# Editing a nanobody against a phage cupin domain

The target was a cupin domain-containing protein from an uncultured Caudovirales phage, and its sequence may represent one domain of that protein.

Target sequence: MKKYKLSESGDRGWFIGAFDRAVWKTDQFEVAYMFNPKGDISPKHLHKVAKELSLIVSGHVIANGEHFTAGEIFEVMPGEELYCEYLEDTVTVCVKTPSILNDKYYI

Starting nanobody (VHH): QVQLQESGGGLVEAGGSLRLSCLGSGLDLDNYNTGWFRQAPGKEREFVASIRWDDGDTNYADSVKGRFTISRDNAKNTVYLQMSSLKPEDTAVYYCAGEYYSSRLVWGQGTQVTVSS

Backbone model:
Amino acid sequence: MKKYKLSESGDRGWFIGAFDRAVWKTDQFEVAYMFNPKGDISPKHLHKVAKELSLIVSGHVIANGEHFTAGEIFEVMPGEELYCEYLEDTVTVCVKTPSILNDKYYI
Amino acid sequence: QVQLQESGGGLVEAGGSLRLSCLGSGLDLDNYNTGWFRQAPGKEREFVASIRWDDGDTNYADSVKGRFTISRDNAKNTVYLQMSSLKPEDTAVYYCAGEYYSSRLVWGQGTQVTVSS
């Protein structure tokens, strides 16, 4: 059994994927534990290739005008625009497939 | 610890030019997708321009295409926005932002650009 720390692996929050420091390195999918403080925004963006699922663990996000809280999931298809506003300190688990470095584009 | 600092804002007449700078400290901007966003009073923050860490590819909002140019000087750890043919509707606070490996954006504090007619 091996022990890892999220703070020492991958991109901040991204611990599985095609990243050099991923705990589990693979190009098939990527997984992150993400934190956004209250008042944060994700400006309008899209991913060209990857599909994304975001599970809200705690907090409150408005994604494309729709509200999400704990236990709720939103799915974003390749090429679909996404804009987020964080109404509370929010924790999400994000899964994207495939894992492609630098697939996010702001618009 | 990780910080972005904008400079170069100010008052300029319509048709004029300004160059904004974004200096990184505590981070190496050649590993970040970086870009500029702007926010006018009462409006949402909107995308202006970006430059990608891996291939240096640039992208622009339609409203600024052909008038604004983003560039990066890795030796100075600085990203620039050259603005020309400025219009009153370009008046906003301009924010530098950086993204490391799809993490959440790091934002600068903003610099005011005011374009008078």

The site combined strands and loops, including target residues D11 to W14, M34 to P43 and N102 to I107. The nanobody initially met it with all three complementarity-determining regions (CDRs) and part of its framework. Numbering is sequential along each chain rather than by an antibody scheme.

All structures and binding outcomes here were computed, and none was measured experimentally. Each step edited the parent, the best design up to that point, and was compared with it. Edited residues always belong to the binder.

## 1. N33A and L105R

N33A in CDR1 with L105R in CDR3 was predicted to weaken binding. A33 lost the hydrogen bond to target N102. L105 had rested against target P43 and Y106; arginine hydrogen-bonded to target I41, S42 and Y106 but brought positive charge near target K104. Repulsion may have offset those bonds, although the edits were not tested separately. The parent was kept.

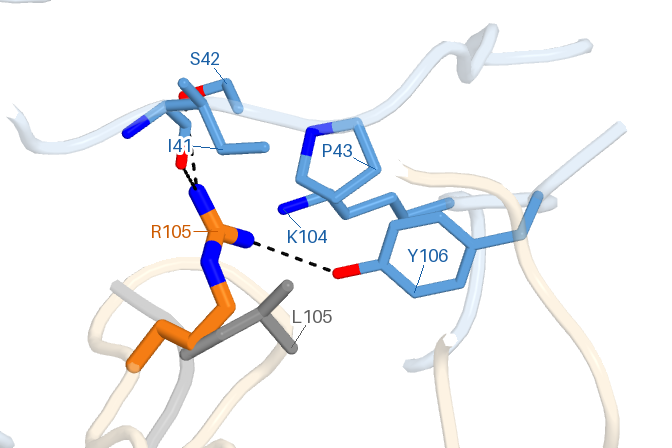
L105R beside target I41, S42, P43, K104 and Y106, with the old side chain gray, the new one orange and target residues blue. Only one of the repeated predictions is pictured each time, with dashes for its possible hydrogen bonds; the text follows the consensus of the predictions, so the two can differ.

## 2. S103R and L105V

The CDR3 edits S103R and L105V left predicted binding about the same. Serine had only grazed the target, whereas R103 lay against target D11, R12 and W14 and hydrogen-bonded to the backbone of D11 and R12. V105 retained leucine's contacts with target P43 and Y106. The added contacts brought no net benefit, and neither edit was kept.

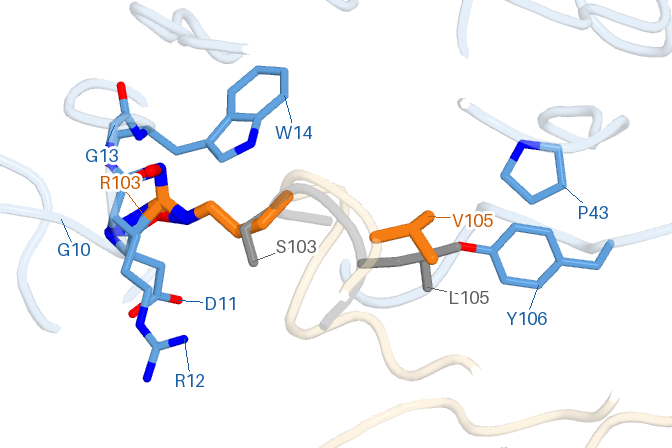
S103R and L105V with target D11, R12, W14, P43 and Y106.

## 3. S102I and R104E

S102I and R104E, both in CDR3, gave a predicted loss. I102 kept its backbone hydrogen bond to target W14 and added nonpolar contact with W14 and F19. E104 touched target M34, giving up arginine's contacts with target N36 and P37 and its salt bridge to D40. The charge reversal plausibly outweighed the new packing, so far as a paired change can show. Both edits were dropped.

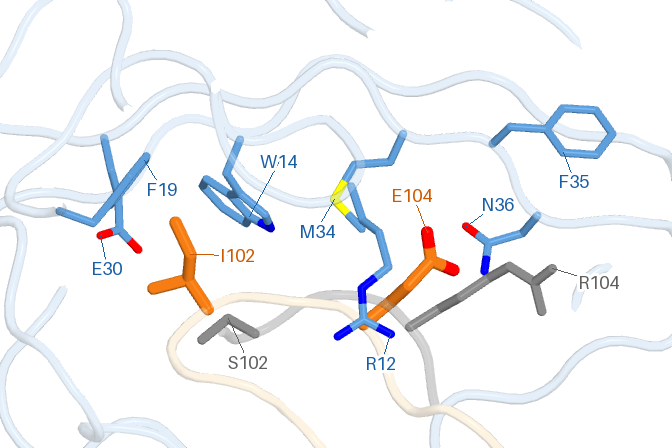
S102I and R104E near target W14, F19, M34 and N36.

## 4. R52Q and L105Q

With R52Q in CDR2 and L105Q in CDR3, the nanobody was predicted to bind more weakly. R52 had hydrogen-bonded to target N102 and K104, and L105 had covered target P43 and Y106. The variant could not be placed reliably, so no new contacts explained the result. The parent stood.

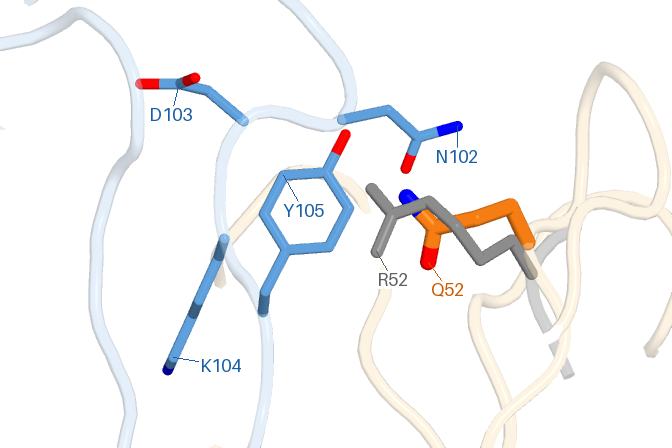
R52Q with target N102, D103, K104 and Y105.

## 5. R52M and N59Y

Predicted binding was essentially unchanged by R52M and N59Y in CDR2. Methionine lost arginine's hydrogen bonds and only brushed target N102. Y59 made no lasting contact, whereas asparagine had bonded to the backbone of target Y106. These CDR2 bonds therefore seemed dispensable, although new framework contacts with target Y83 and D40 may have compensated. The pair was not retained.

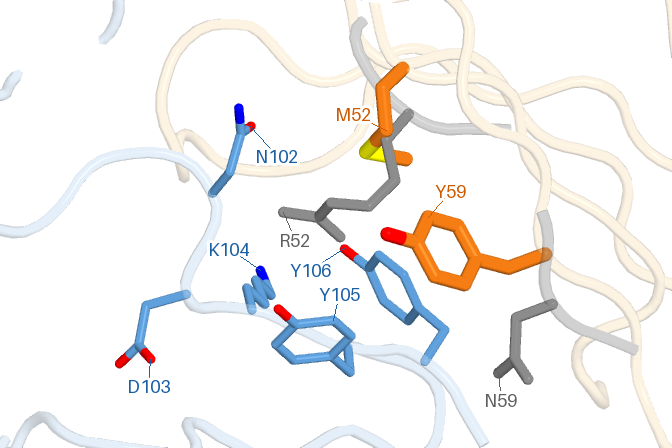
R52M and N59Y alongside target N102 through Y106.

## 6. Y100I and S102E

Y100I and S102E in CDR3 were predicted to stabilize the complex. Tyrosine had leaned on target D11, while isoleucine made only slight contact with D11 and R12. E102 preserved the backbone bond to target W14, and added contact with target W14 and K104, a hydrogen bond to H47 and a salt bridge to K96. A carboxylate suits such basic surroundings, but its contribution was not isolated. Both edits entered the parent.

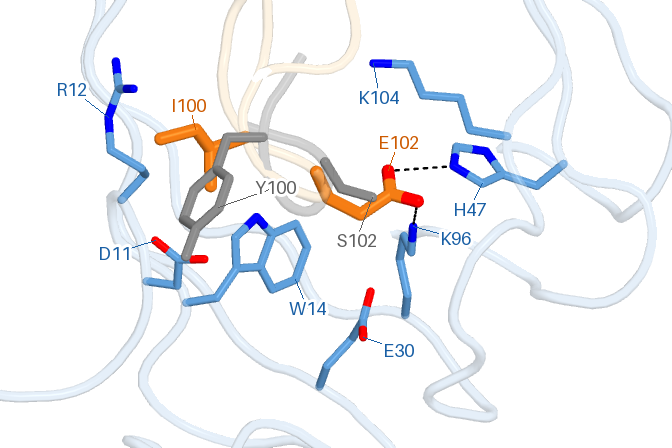
Y100I and S102E among target D11, R12, W14, H47, K96 and K104.

## 7. S103T and L105I

A predicted loss followed the CDR3 edits S103T and L105I. Position 103 still touched target R12, and position 105 still met target P43 and Y106, although binder R104 lost contact with target N36. Both new side chains branch close to the backbone and may have constrained the loop, but the contacts offered no clear explanation. The parent was unchanged.

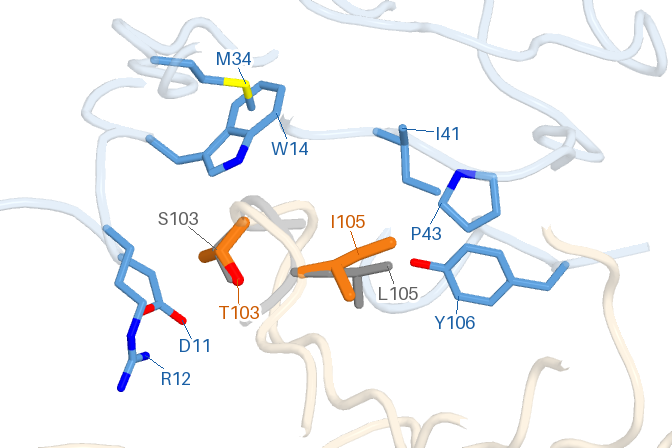
S103T and L105I with target R12, P43 and Y106.

## 8. R52K

R52K alone, in CDR2, was predicted to destabilize the complex. In this parent, arginine merely rested against target N102. Lysine kept that contact, reached target Y105 and hydrogen-bonded to the backbone of target K104. The extra contacts did not account for the outcome, and the edit was discarded.

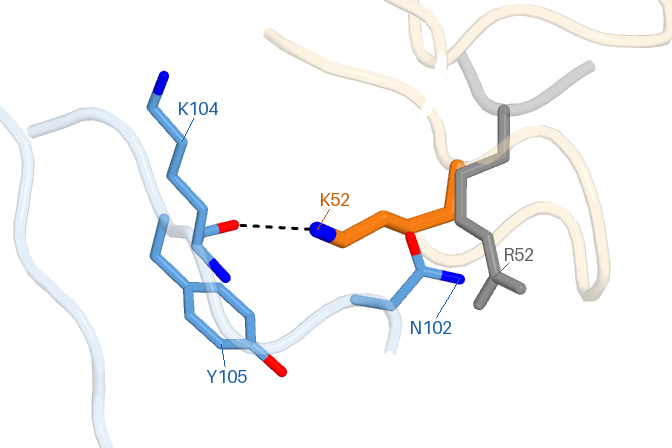
R52K next to target N102, K104 and Y105.

## 9. Y32Q and R52A

The variant carrying Y32Q in CDR1 and R52A in CDR2 was predicted to bind more tightly. Q32 lost tyrosine's hydrogen bond to target R12 and scarcely reached it, while A52 no longer contacted target N102. Lost contacts alone did not explain a gain, though a long side chain at 52 was evidently unnecessary here. Both edits were carried forward.

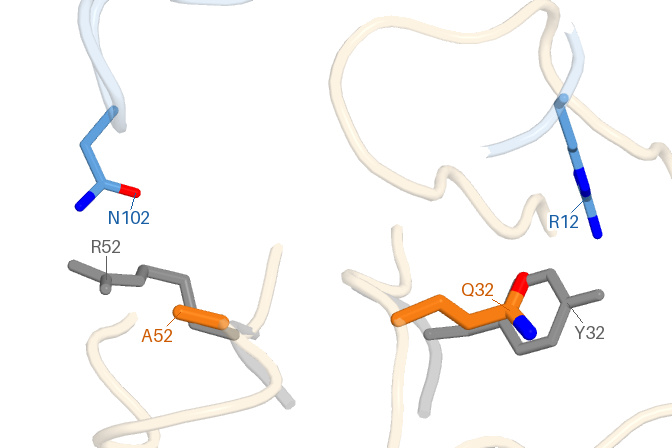
Y32Q and R52A with target R12 and N102.

## 10. E99D

Shortening a CDR3 side chain with E99D produced a predicted gain. Glutamate had formed a salt bridge with target K104 and a hydrogen bond with target Y106. Aspartate paired with target R12 instead, and the binding pose shifted. Binder I100 now lay against target Y106 and hydrogen-bonded through its backbone to K104 and Y106, while binder E102 lost its backbone bond to target W14.

Removing one methylene group thus appeared to favor a different seating of the loop. This variant became the parent.

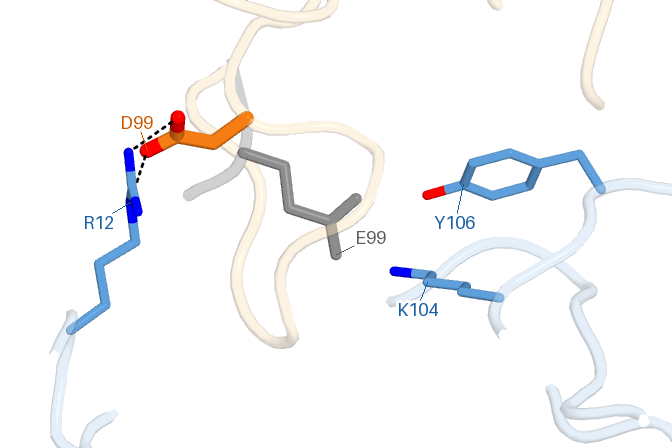
E99D with target R12, K104 and Y106.

## 11. D99T and I100V

D99T with I100V in CDR3 caused a large predicted loss. Threonine lacked the charge that had paired D99 with target R12, and valine offered less nonpolar surface than the isoleucine that had met target Y106. Either could have mattered, but the model found no dependable placement from which to judge. The parent was retained.

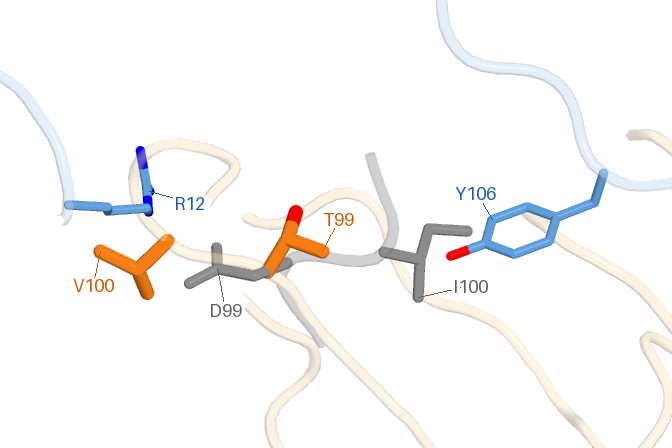
D99T and I100V, with the variant laid onto the earlier design's pose, near target R12 and Y106.

## 12. I100F and S103Y

The aromatic CDR3 edits I100F and S103Y were predicted to destabilize the complex strongly. The pose moved, and F100 only skimmed target R12, without isoleucine's packing against target Y106 or its backbone bonds. Y103 kept contact with target M34 and bonded to the backbone of F35, but lost serine's hydrogen bond to W14. The rings may have been too bulky for the parent's arrangement. Neither was kept.

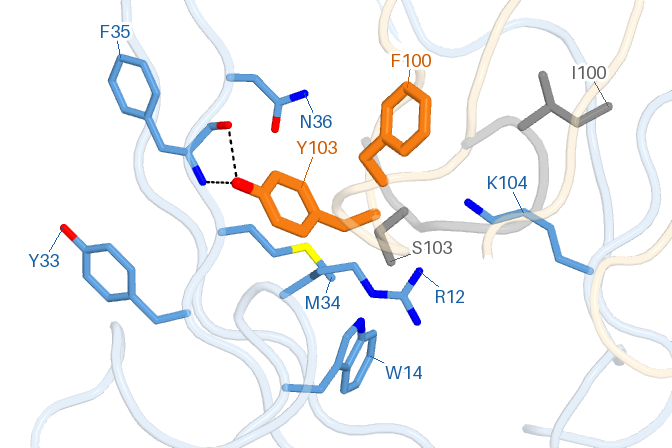
I100F and S103Y among target R12, W14, M34, F35 and K104.

## 13. D99R and E102D

With D99R and E102D in CDR3, the binder was predicted to bind far more weakly. In the parent, both D99 and E102 formed salt bridges with target R12. Reversing one charge and shortening the other side chain could have disrupted that pairing, but the variant's position was too uncertain to confirm this. The edits were dropped.

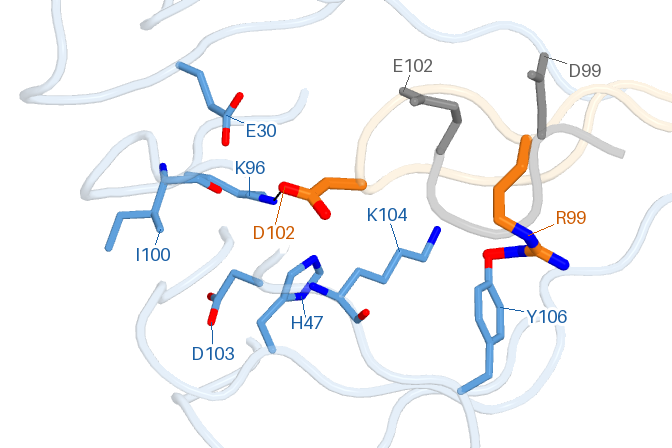
D99R and E102D with target E30, H47, K96, K104 and Y106.

## 14. R104W

The single CDR3 edit R104W gave a predicted loss. Arginine had formed a salt bridge with target D40, bonded to the backbone of target F35 and touched P37. Tryptophan instead contacted target M34 and made a backbone hydrogen bond to R12, while binder E102 lost its salt bridge to that residue. A neutral ring apparently could not replace arginine's polar interactions. R104 stayed.

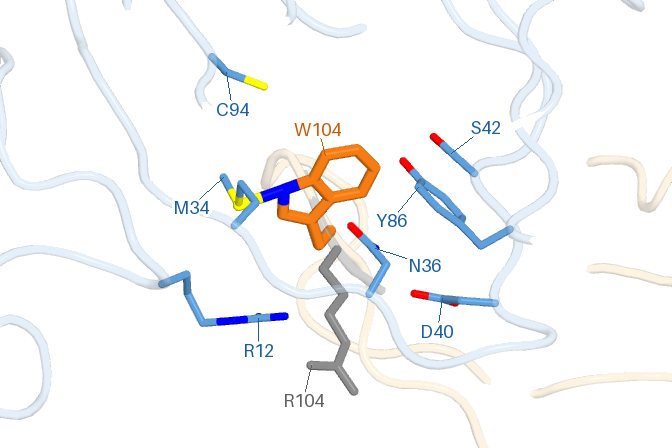
R104W near target R12, M34, N36 and D40.

## 15. I100L and R104K

Predicted binding fell sharply with I100L and R104K in CDR3. Leucine retained the packing and backbone bond with target Y106 but lost the bond to target K104. Lysine still touched target P37 but no longer engaged D40 or the F35 backbone. Shape and hydrogen-bond geometry seemed to matter beyond hydrophobicity and charge, though the loss could not be divided between the edits. The parent stood.

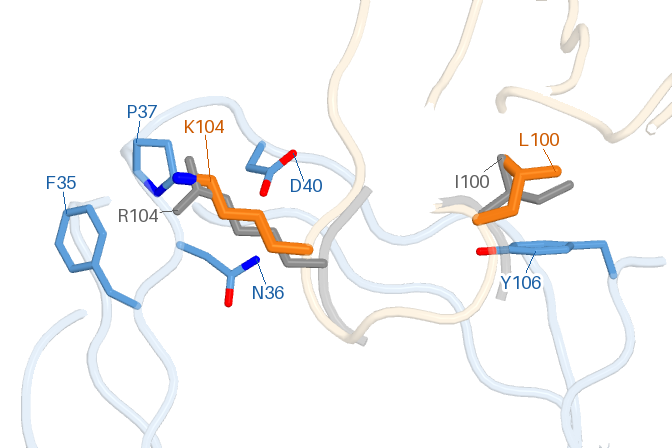
I100L and R104K with target F35, P37, D40 and Y106.

## 16. S103I and L105Q

S103I and L105Q in CDR3 led to a large predicted loss. In a shifted pose, I103 lay against target W14 and F19, lacking serine's hydrogen bond to W14 and contact with M34. Q105 hydrogen-bonded to target Y106 but gave up leucine's contact with P43. Exchanging polar and nonpolar character probably suited one or both positions poorly. Both edits were discarded.

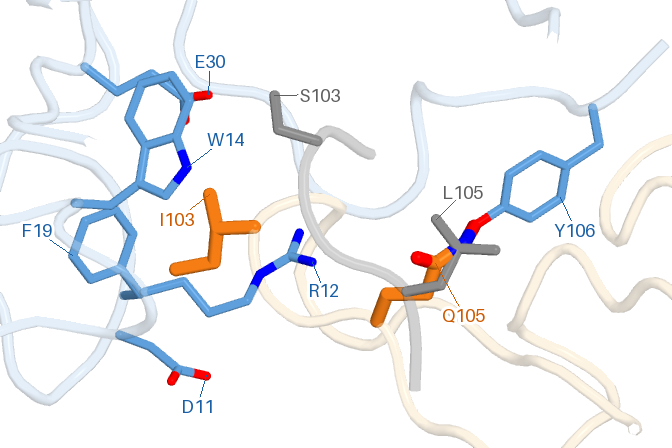
S103I and L105Q, with the old binder laid onto the new pose, near target W14, F19 and Y106.

## 17. I100E

On its own, I100E in CDR3 was predicted to weaken binding greatly. The pose changed, and the packing against target Y106 and backbone bonds to K104 and Y106 disappeared. Glutamate formed a salt bridge with target R12 but sat near the like-charged D11, while binder D99 switched from target R12 to K104. The new acid seemed to compete for R12 and undo the arrangement reached in step 10. I100 was retained.

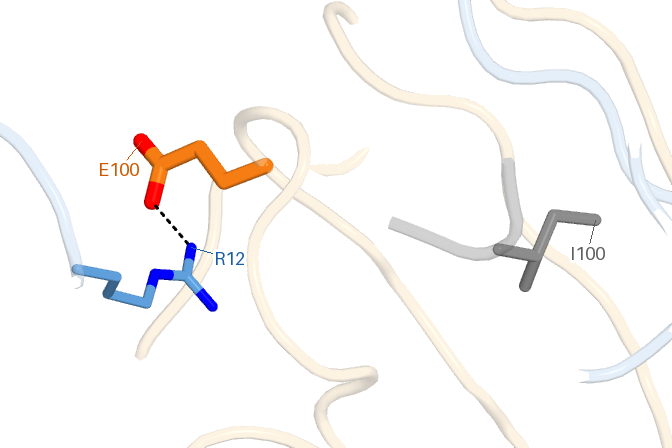
I100E beside target R12, with the old binder laid onto the new pose.

## 18. S103L and R104M

The CDR3 pair S103L and R104M was predicted to bind more weakly. Leucine touched target W14 and M34 but could not reproduce serine's hydrogen bond. Methionine lay against target F35, without arginine's bond to that residue's backbone or its salt bridge to D40. Nonpolar contact again appeared a poor substitute for these polar interactions, and the parent was kept.

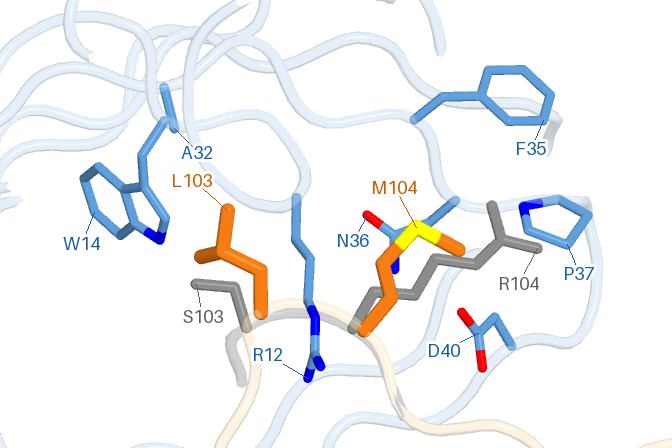
S103L and R104M with target W14, F35, P37 and D40.

## Overall best design

The design from step 10 was the best overall, carrying Y32Q, R52A, E99D, Y100I and S102E. It was predicted to bind far more tightly than the starting nanobody, and its interface was modelled with confidence.

Final sequence: QVQLQESGGGLVEAGGSLRLSCLGSGLDLDNQNTGWFRQAPGKEREFVASIAWDDGDTNYADSVKGRFTISRDNAKNTVYLQMSSLKPEDTAVYYCAGDIYESRLVWGQGTQVTVSS

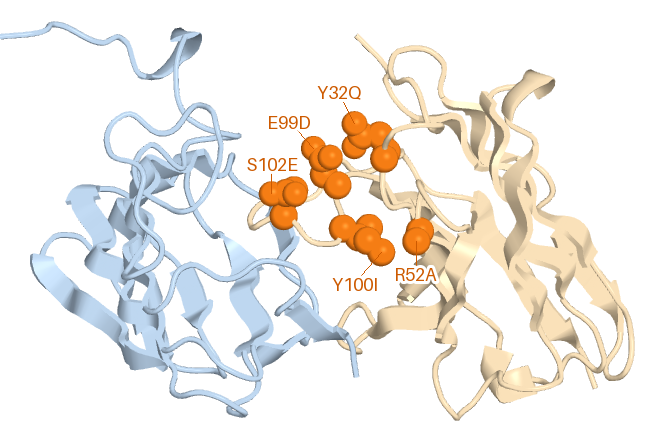
The whole final complex, with the target pale blue, the binder pale orange and side chains that differ from the start shown as orange spheres.

## What the predictions favor

The predicted interface rested on CDR3 and the framework. Binder F37, F47 and Y101 met target Y106, R45 and W107 met target I41, and E44 and R45 engaged target Y83. These positions were never edited, so their preferences remain untested.

Within CDR3, the predictions favored aspartate at 99 and glutamate at 102, both paired with target R12. They favored isoleucine at 100, against target Y106 with its backbone bonded to K104 and Y106, and arginine at 104, reaching target D40 and the F35 backbone. Evidence from paired edits also supported a small hydrogen-bonding serine at 103, beside target W14, and a nonpolar side chain such as leucine at 105, against target P43.

The predictions argued against an acid at 100, replacing R104, enlarging S103 in the final pose, and polar or charged residues at 105. Extra contacts from position 52 brought no predicted benefit. Overall, they favored preserving the seating of CDR3 over simply adding contacts.